Mutations in a minibinder directed at an SH3b domain-containing protein

The target is an SH3b domain-containing protein from Pseudomonadota.

Target sequence: MKKSFFAILFLLMIFSNHVSAQDTEGLFGSIGSNEVNVRVGPGTQYPISWVYKQKYWPVEAVAKHQGWYKIRDIDGEEGWIYGRFFSKTRYGIVYNPKEQTPVNMYKKRDGRRVILRFEHGALVRLRACELDICKVSYGKTKGWMQKKYLLNTQGIPSED

Starting binder sequence: MIILIKYENGRYRIYLEYRGKVYMPLGETDDYDEAVRKALEHLKEYPDAIIVFEYNAKERRVA

A model of the two together, with the target as the first chain:
Amino acid sequence: MKKSFFAILFLLMIFSNHVSAQDTEGLFGSIGSNEVNVRVGPGTQYPISWVYKQKYWPVEAVAKHQGWYKIRDIDGEEGWIYGRFFSKTRYGIVYNPKEQTPVNMYKKRDGRRVILRFEHGALVRLRACELDICKVSYGKTKGWMQKKYLLNTQGIPSED
Amino acid sequence: MIILIKYENGRYRIYLEYRGKVYMPLGETDDYDEAVRKALEHLKEYPDAIIVFEYNAKERRVA
Repeated sequence: MKKSFFAILFLLMIFSNHVSAQDTEGLFGSIGSNEVNVRVGPGTQYPISWVYKQKYWPVEAVAKHQGWYKIRDIDGEEGWIYGRFFSKTRYGIVYNPKEQTPVNMYKKRDGRRVILRFEHGALVRLRACELDICKVSYGKTKGWMQKKYLLNTQGIPSED
Repeated sequence: MIILIKYENGRYRIYLEYRGKVYMPLGETDDYDEAVRKALEHLKEYPDAIIVFEYNAKERRVA
């Protein structure tokens, strides 16, 4: 009886700790400035681990502390940025390294008229996503791109 | 044709490339949104150009 009771409590404690990992579904956004320090902790007293050098680089805010966000990027690396530098604007990364062909932006969702052509690595603003296609922007140009060639499209709502 | 946006040392430099060679520079700026605008200005003349963006998204610090 004592062994079974302790085992049950221990299993519940382990299971509760695993449930907290589901809070990683946080607020998606991007780096809001051209240079953003990423620190090991939430404050300027903590050392800088790396610097984001690209405005609109996609990140997910997974925790918050006193005006600082803990972010996770597409490489799975985590660190803390000052909250002012987190943007809720969503950007996707063009991804088609195997074929080394340009990825097209289309004028309409029918996929017929190509208006822009991107190489792997370009950044586009994500405006809406459907099952197989997303509405995107590049500067003032708006169009449609196949979802399979875009990284960071999770959680983008459809357009009504 | 390629419209290359190259980000290095805090500057975006925009080039028109043909067959792997720089044909001419198209401008430079320290602002991403302006770099995109400059690239798009030239697509009227080169409507089939491929947009290439070369950058490093992050720079590791020793600590």

Every structure here is predicted, and each verdict on binding is computed from those structures rather than measured.

1. For the p.Tyr7Leu candidate, the predicted strength of binding grows. Tyr7, in the binder's first strand, lies against target Lys53 and hydrogen-bonds to its backbone, whereas leucine only grazes target Lys53 and Gln54. Binder Tyr12, however, now settles against Gln54, a rearrangement that may outweigh the lost bond. This candidate becomes the baseline.

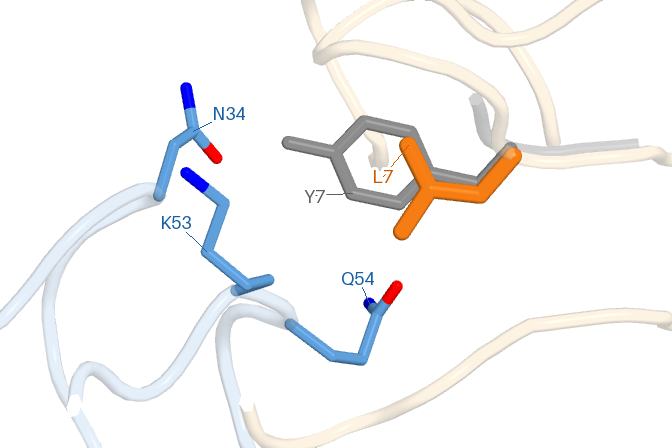
Close-up of p.Tyr7Leu with target Asn34, Lys53 and Gln54, showing the old side chain in gray, the new one in orange and target residues in blue. Dashes in these pictures mark polar contacts in a single prediction; the discussion ignores those that don't recur across predictions.

2. The takeaway for p.Ile2Asn/p.Val52Lys is that predicted binding improves. Binder position 2, in the first strand, makes no lasting target contact with either side chain. In the fourth strand, Lys52 rests against target Glu119 as valine did. A positive charge could suit this acidic neighbor, but no salt bridge appears, and neither mutation can be credited alone. Both are carried into the new baseline.

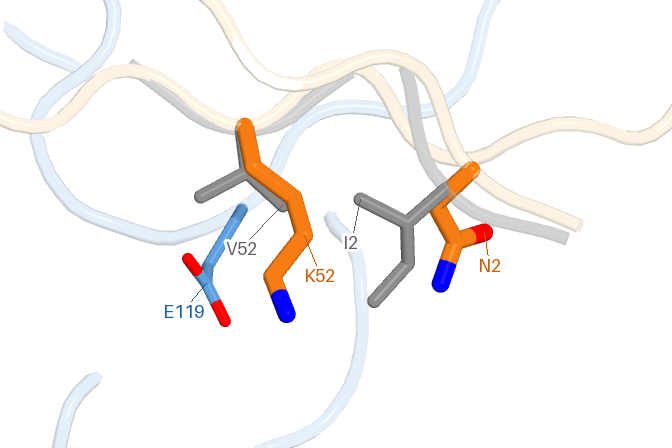
Close-up of p.Ile2Asn/p.Val52Lys with target Glu119.

3. With p.Ala57Tyr/p.Arg60Ile, the binder likely ranks below the baseline. In the binder's loop, Tyr57 keeps alanine's backbone hydrogen bond with target Lys53 and its contact with Trp57, and also reaches target Tyr52 and Asp75. In the fifth strand, binder Ile60 gives up arginine's salt bridge with target Glu77 and only brushes Ser49 and Trp50. Either mutation could be responsible, and neither is kept.

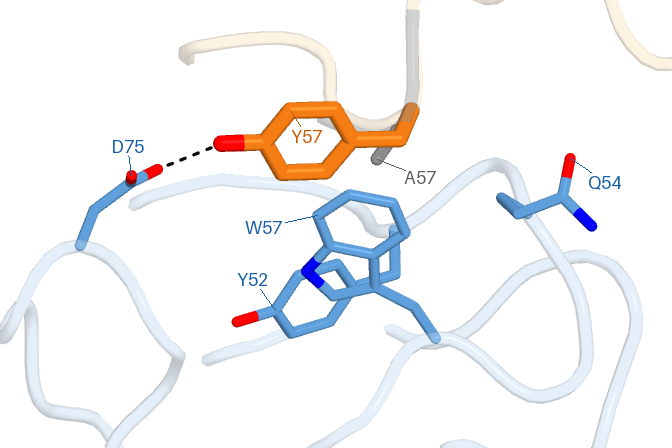
Close-up of p.Ala57Tyr with target Tyr52, Gln54, Trp57 and Asp75.

4. The calculations indicate that p.Arg60Glu is roughly neutral toward complex formation, so the baseline stands. The binder's salt bridge with target Glu77 gives way to neighboring negative charges. Tolerance of this reversal suggests that the bridge contributes little, and makes tyrosine at binder position 57 the likelier liability in candidate 3.

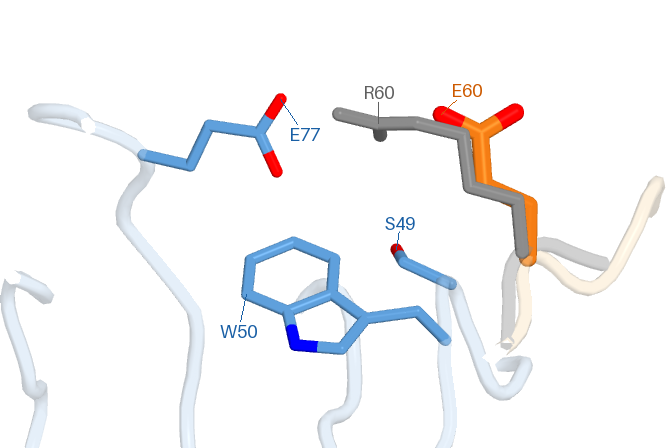
Close-up of p.Arg60Glu with target Ser49, Trp50 and Glu77.

5. In this model, p.Tyr55Leu/p.Ala57Pro appears to leave the binder worse at binding the target. Binder Tyr55, in the loop after the fourth strand, lies against target Gln54, Trp57 and Gly121 and hydrogen-bonds to the Gly121 backbone. Leucine, lacking ring and hydroxyl, retains just a glancing contact with Gln54. Binder Pro57 preserves alanine's contacts, so suspicion falls on the leucine, although proline also constrains the loop. The pair is discarded.

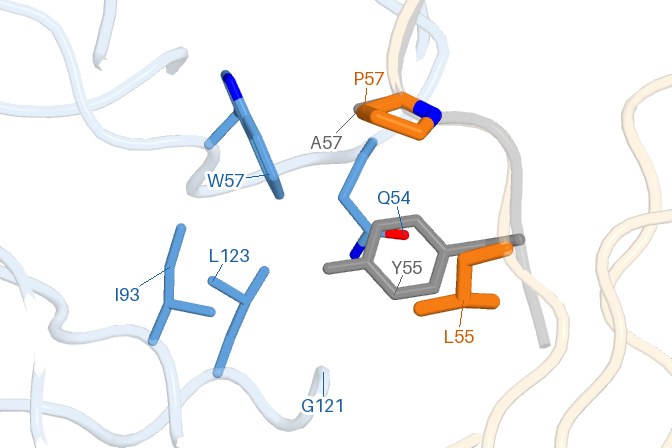
Close-up of p.Tyr55Leu/p.Ala57Pro with target Gln54, Trp57, Gly121 and Leu123.

6. For p.Phe53Asp/p.Tyr55Glu, the predicted strength of binding shrinks sharply. Binder Phe53, in the fourth strand, lies against target Gln54; aspartate instead meets target Ala122 and hydrogen-bonds to the Leu123 backbone. Binder Glu55 scarcely reaches target Trp57 and Gly121, and binder Tyr12 leaves Gln54 for the neighboring target backbone. Exchanging aromatic rings for acids plausibly dismantles the packing around Gln54. Neither mutation is retained.

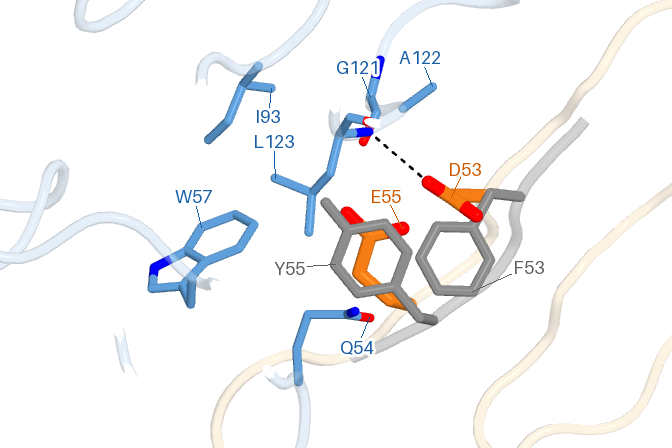
Close-up of p.Phe53Asp/p.Tyr55Glu with target Gln54, Trp57, Gly121, Ala122 and Leu123.

7. The takeaway for p.Ile5Phe/p.Tyr32Gln is that computed binding deteriorates greatly. In the binder's first strand, Phe5 is as marginal to target Tyr138 as isoleucine was. In the helix, Gln32 trades tyrosine's contacts with target Gln54 and Tyr56 for Lys55, and binder Tyr12 and Phe53 also lose Gln54. The missing ring may unsettle this cluster, or the bulkier Phe5 may disturb the fold. The baseline is unchanged.

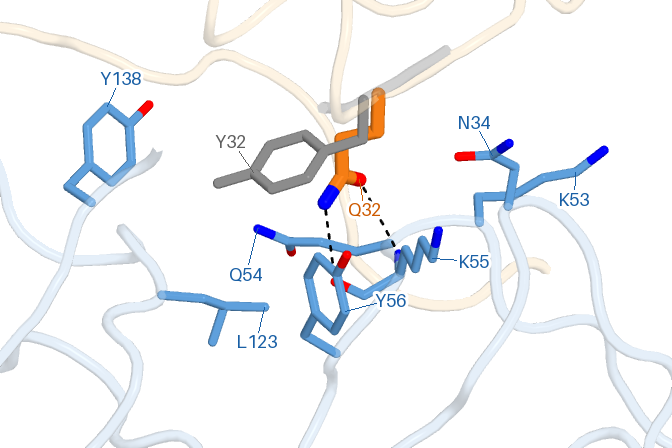
Close-up of p.Tyr32Gln with target Gln54, Lys55 and Tyr56.

8. With p.Ala57Gly, the binder likely ranks far below the baseline, which stays in place. Glycine keeps the backbone bond with target Lys53 but has no methyl group to set against target Trp57. Binder Tyr12 also loses target Gln54, and binder Tyr55 loses its hydrogen bond to target Gly121. Alanine probably supplies both a close fit and a restraint on the loop.

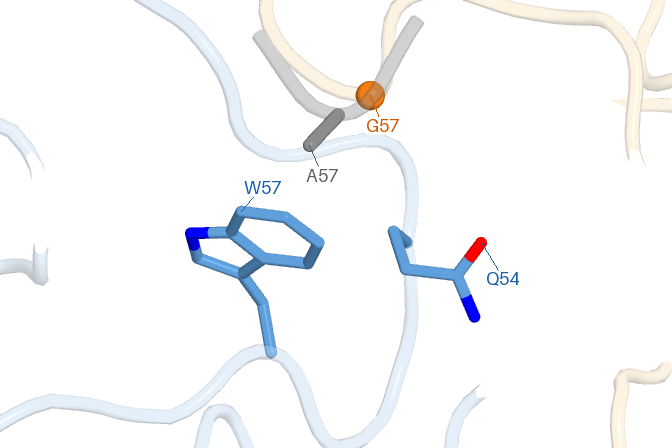
Close-up of p.Ala57Gly with target Gln54 and Trp57.

9. The calculations indicate that p.Pro47Val strongly disfavors complex formation, and it is dropped. Binder Pro47, in the loop after the helix, only skims target Arg117, and valine makes no persistent target contact. So small a change in contacts does not explain the result. Proline's rigid ring may help shape the approach to the fourth strand.

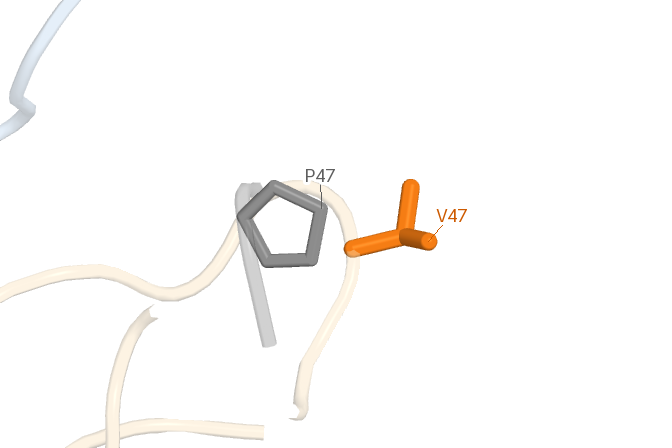
Close-up of p.Pro47Val, with no target residue near enough to be drawn.

10. In this model, p.Leu43Ala appears to leave the binder no better or worse at binding. Shortening this helix side chain removes most of its contact with target Leu116, while binder Leu40 gains contact with target Thr141. Leu116 is also met by binder Leu40 and Ile51, which may make Leu43 dispensable. The baseline keeps leucine.

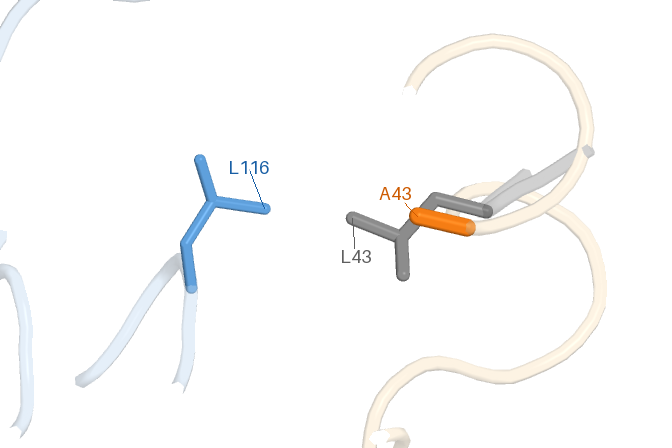
Close-up of p.Leu43Ala with target Leu116.

11. For p.Leu7Ser, the predicted strength of binding persists, and the baseline is retained. In the baseline, binder Leu7 rests against target Lys53; serine only grazes target Gln54. Binder Glu59 loses its salt bridge with Lys53, while binder Tyr12 and Phe53 gain contacts with target Asn34 and Leu123, respectively. Since serine serves about as well, the gain in candidate 1 may owe more to removing tyrosine than to adding leucine.

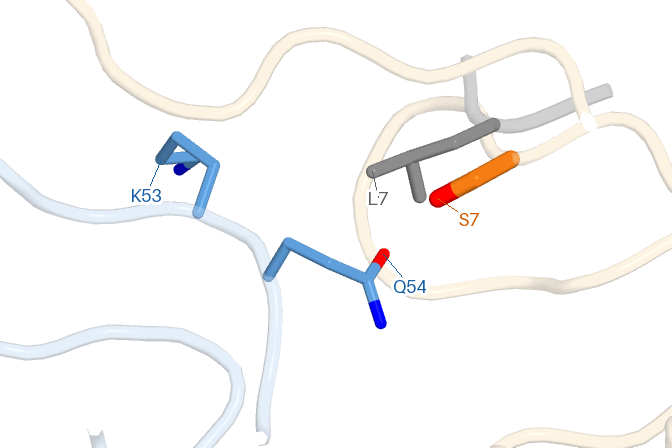
Close-up of p.Leu7Ser with target Lys53 and Gln54.

12. The takeaway for p.Tyr12Gln/p.Asp33Glu is that modelled binding deteriorates. In the binder's second strand, Gln12 still hydrogen-bonds to target Gln54 but no longer lies against it, and binder Phe53 and Tyr55 lose Gln54 too. In the helix, the longer Glu33 keeps aspartate's contacts with target Tyr56 but misses the salt bridge with target Lys55. Shape thus seems to matter even when charge or hydrogen bonding is conserved, though the mutations' effects cannot be separated. Neither is adopted.

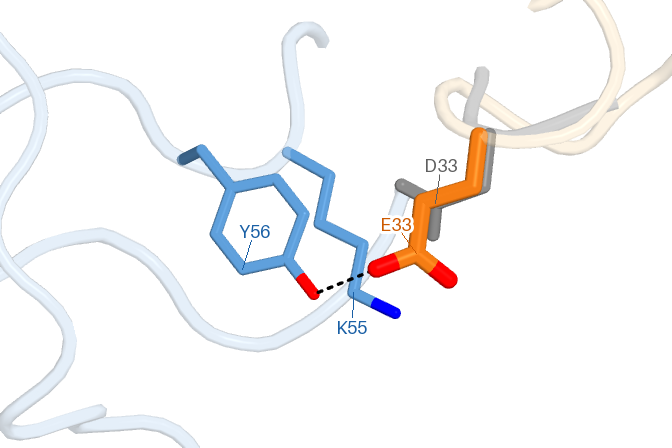
Close-up of p.Asp33Glu with target Lys55 and Tyr56.

13. With p.Glu17Ala/p.Tyr55Leu, the binder likely ranks far below the baseline, and the pair is set aside. Binder position 17, in the second strand, has no stable target contact before or after. Binder Leu55 here reaches target Gln54 and Trp57 but loses Gly121, and binder Tyr12 loses its hydrogen bond to Gln54. The decline exceeds that of candidate 5, so Ala17 may add an indirect cost.

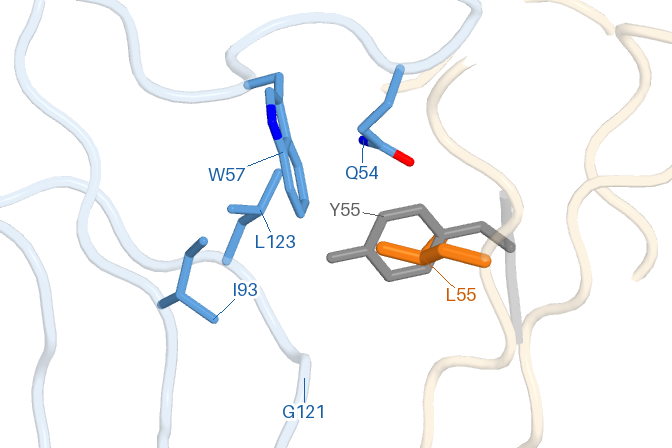
Close-up of p.Tyr55Leu with target Gln54, Trp57 and Gly121.

14. The calculations indicate that p.Tyr55Glu disfavors complex formation, leaving the baseline in place. Glutamate touches target Trp57 but loses Gln54 and Gly121, including the backbone hydrogen bond. This isolated change supports a role for tyrosine's ring and hydroxyl, as the leucine variants suggest. The steeper fall in candidate 6 implies that binder Asp53 carries a further penalty.

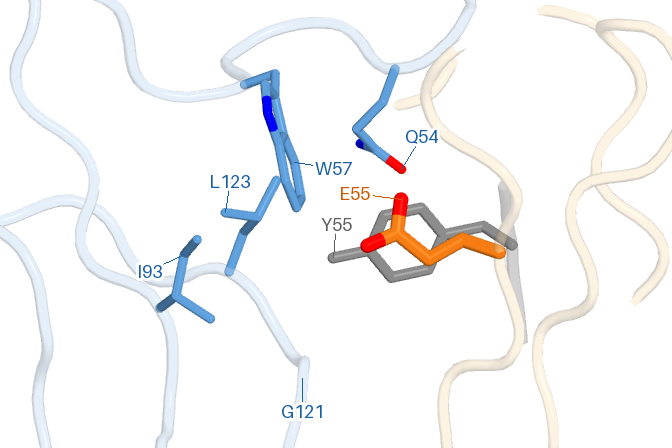
Close-up of p.Tyr55Glu with target Gln54, Trp57 and Gly121.

15. In this model, p.Asp33Trp appears to leave the binder much worse at binding. Tryptophan spreads from the binder's helix across target Tyr56, Tyr91, Val124, Tyr138 and Gly139, but forfeits the salt bridge with target Lys55 and aspartate's hydrogen bond to Tyr56. Binder Phe53 also loses target Gln54. The added surface apparently cannot replace a short, well-placed acid, and the mutation is rejected.

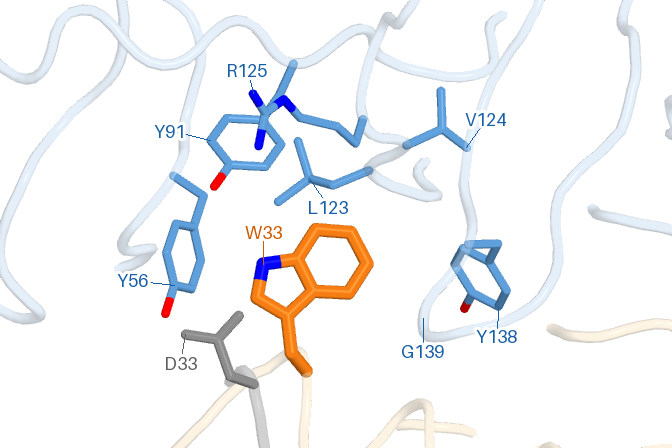
Close-up of p.Asp33Trp with target Tyr56, Tyr91, Val124, Tyr138 and Gly139.

16. For p.Glu59Phe/p.Arg61Met, the predicted strength of binding shrinks markedly. Both binder positions, in and just beyond the fifth strand, keep their backbone bonds with target Val51 and Ser49, respectively. Phe59 cannot form glutamate's salt bridge with target Lys53, Met61 loses arginine's contact with Val51, and binder Tyr12 no longer lies against target Gln54. Candidate 11 tolerates losing that bridge and the Val51 contact, so the new nonpolar side chains may themselves be unsuitable. Neither is kept.

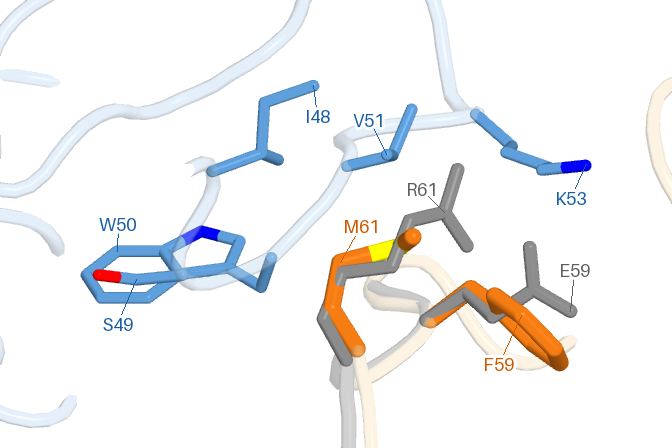
Close-up of p.Glu59Phe/p.Arg61Met with target Ile48, Ser49, Val51 and Lys53.

17. The takeaway for p.Leu40Arg/p.Tyr55Glu is that predicted binding deteriorates severely, so the baseline holds. In the binder's helix, Leu40 lies against target Leu116 and Tyr138. Arginine leaves Leu116, extends toward target Lys140, and hydrogen-bonds to Thr141 and the Tyr138 backbone. Binder Glu55 again retains only target Trp57. The decline exceeds that of p.Tyr55Glu alone, suggesting that a charged side chain suits this hydrophobic patch poorly.

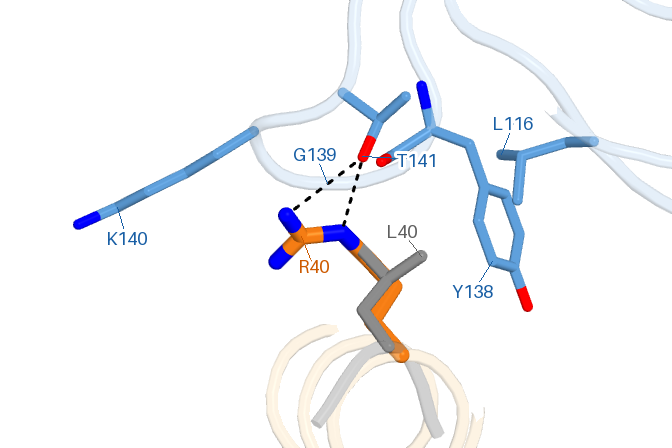
Close-up of p.Leu40Arg with target Leu116, Tyr138, Lys140 and Thr141.

18. With p.Asp33Val/p.Glu59Phe, the binder likely ranks far below the baseline. Binder Val33 has only faint contact with target Tyr56 and Tyr91, without aspartate's hydrogen bond or salt bridge. Binder Phe59 again keeps its backbone pairing but lacks the bridge with target Lys53, and binder Asp48 loses its bridge with target Arg117. Removing acids that face target lysines is a plausible cause, but neither mutation is isolated. Both are discarded.

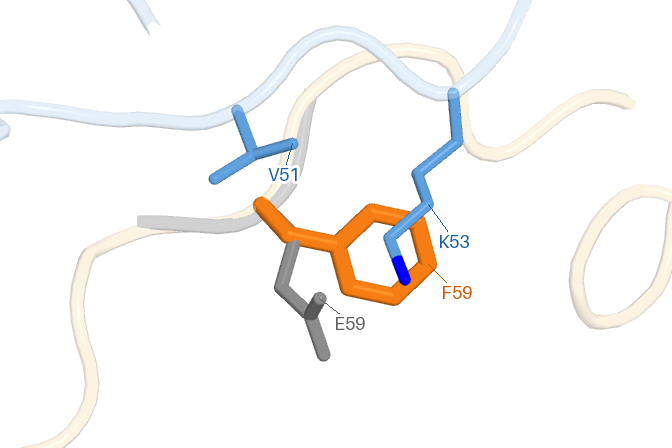
Close-up of p.Glu59Phe with target Val51 and Lys53.

The best design overall is candidate 2, carrying p.Ile2Asn/p.Tyr7Leu/p.Val52Lys. It is predicted to bind far better than the starting design, and its interface is modelled with confidence.

Final binder sequence: MNILIKLENGRYRIYLEYRGKVYMPLGETDDYDEAVRKALEHLKEYPDAIIKFEYNAKERRVA

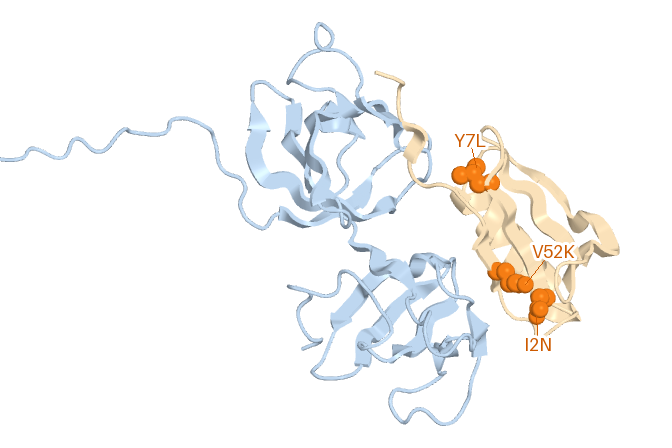
The final complex, with the target in pale blue, the binder in pale orange and side chains that differ from the start as orange spheres.

The predictions favor a binder that pairs its backbone with the target in two regions: binder Ile51 with target Arg117 and Glu119, and binder Ala57, Glu59 and Arg61 with target Lys53, Val51 and Ser49. Around target Gln54, they favor aromatic side chains at binder positions 12, 32, 53 and 55, with the clearest evidence for Tyr55, which also bonds to target Gly121. They prefer alanine at binder position 57 against target Trp57, a short acid at 33 beside target Lys55 and Tyr56, a hydrophobic residue at 40 over target Leu116 and Tyr138, and proline at 47. Binder Glu59 seems worth keeping, while Lys58, which bridges to target Asp73, Asp75 and Glu77, is untested.

Binder positions 7, 43 and 60 appear more permissive, though leucine is preferred to tyrosine at 7, and Asn2 and Lys52 are supported only as a pair. The predictions argue against acids in the aromatic cluster, glycine at 57, bulk at 33 and arginine at 40. They favor preserving the fit around target Gln54 over simply adding contacts.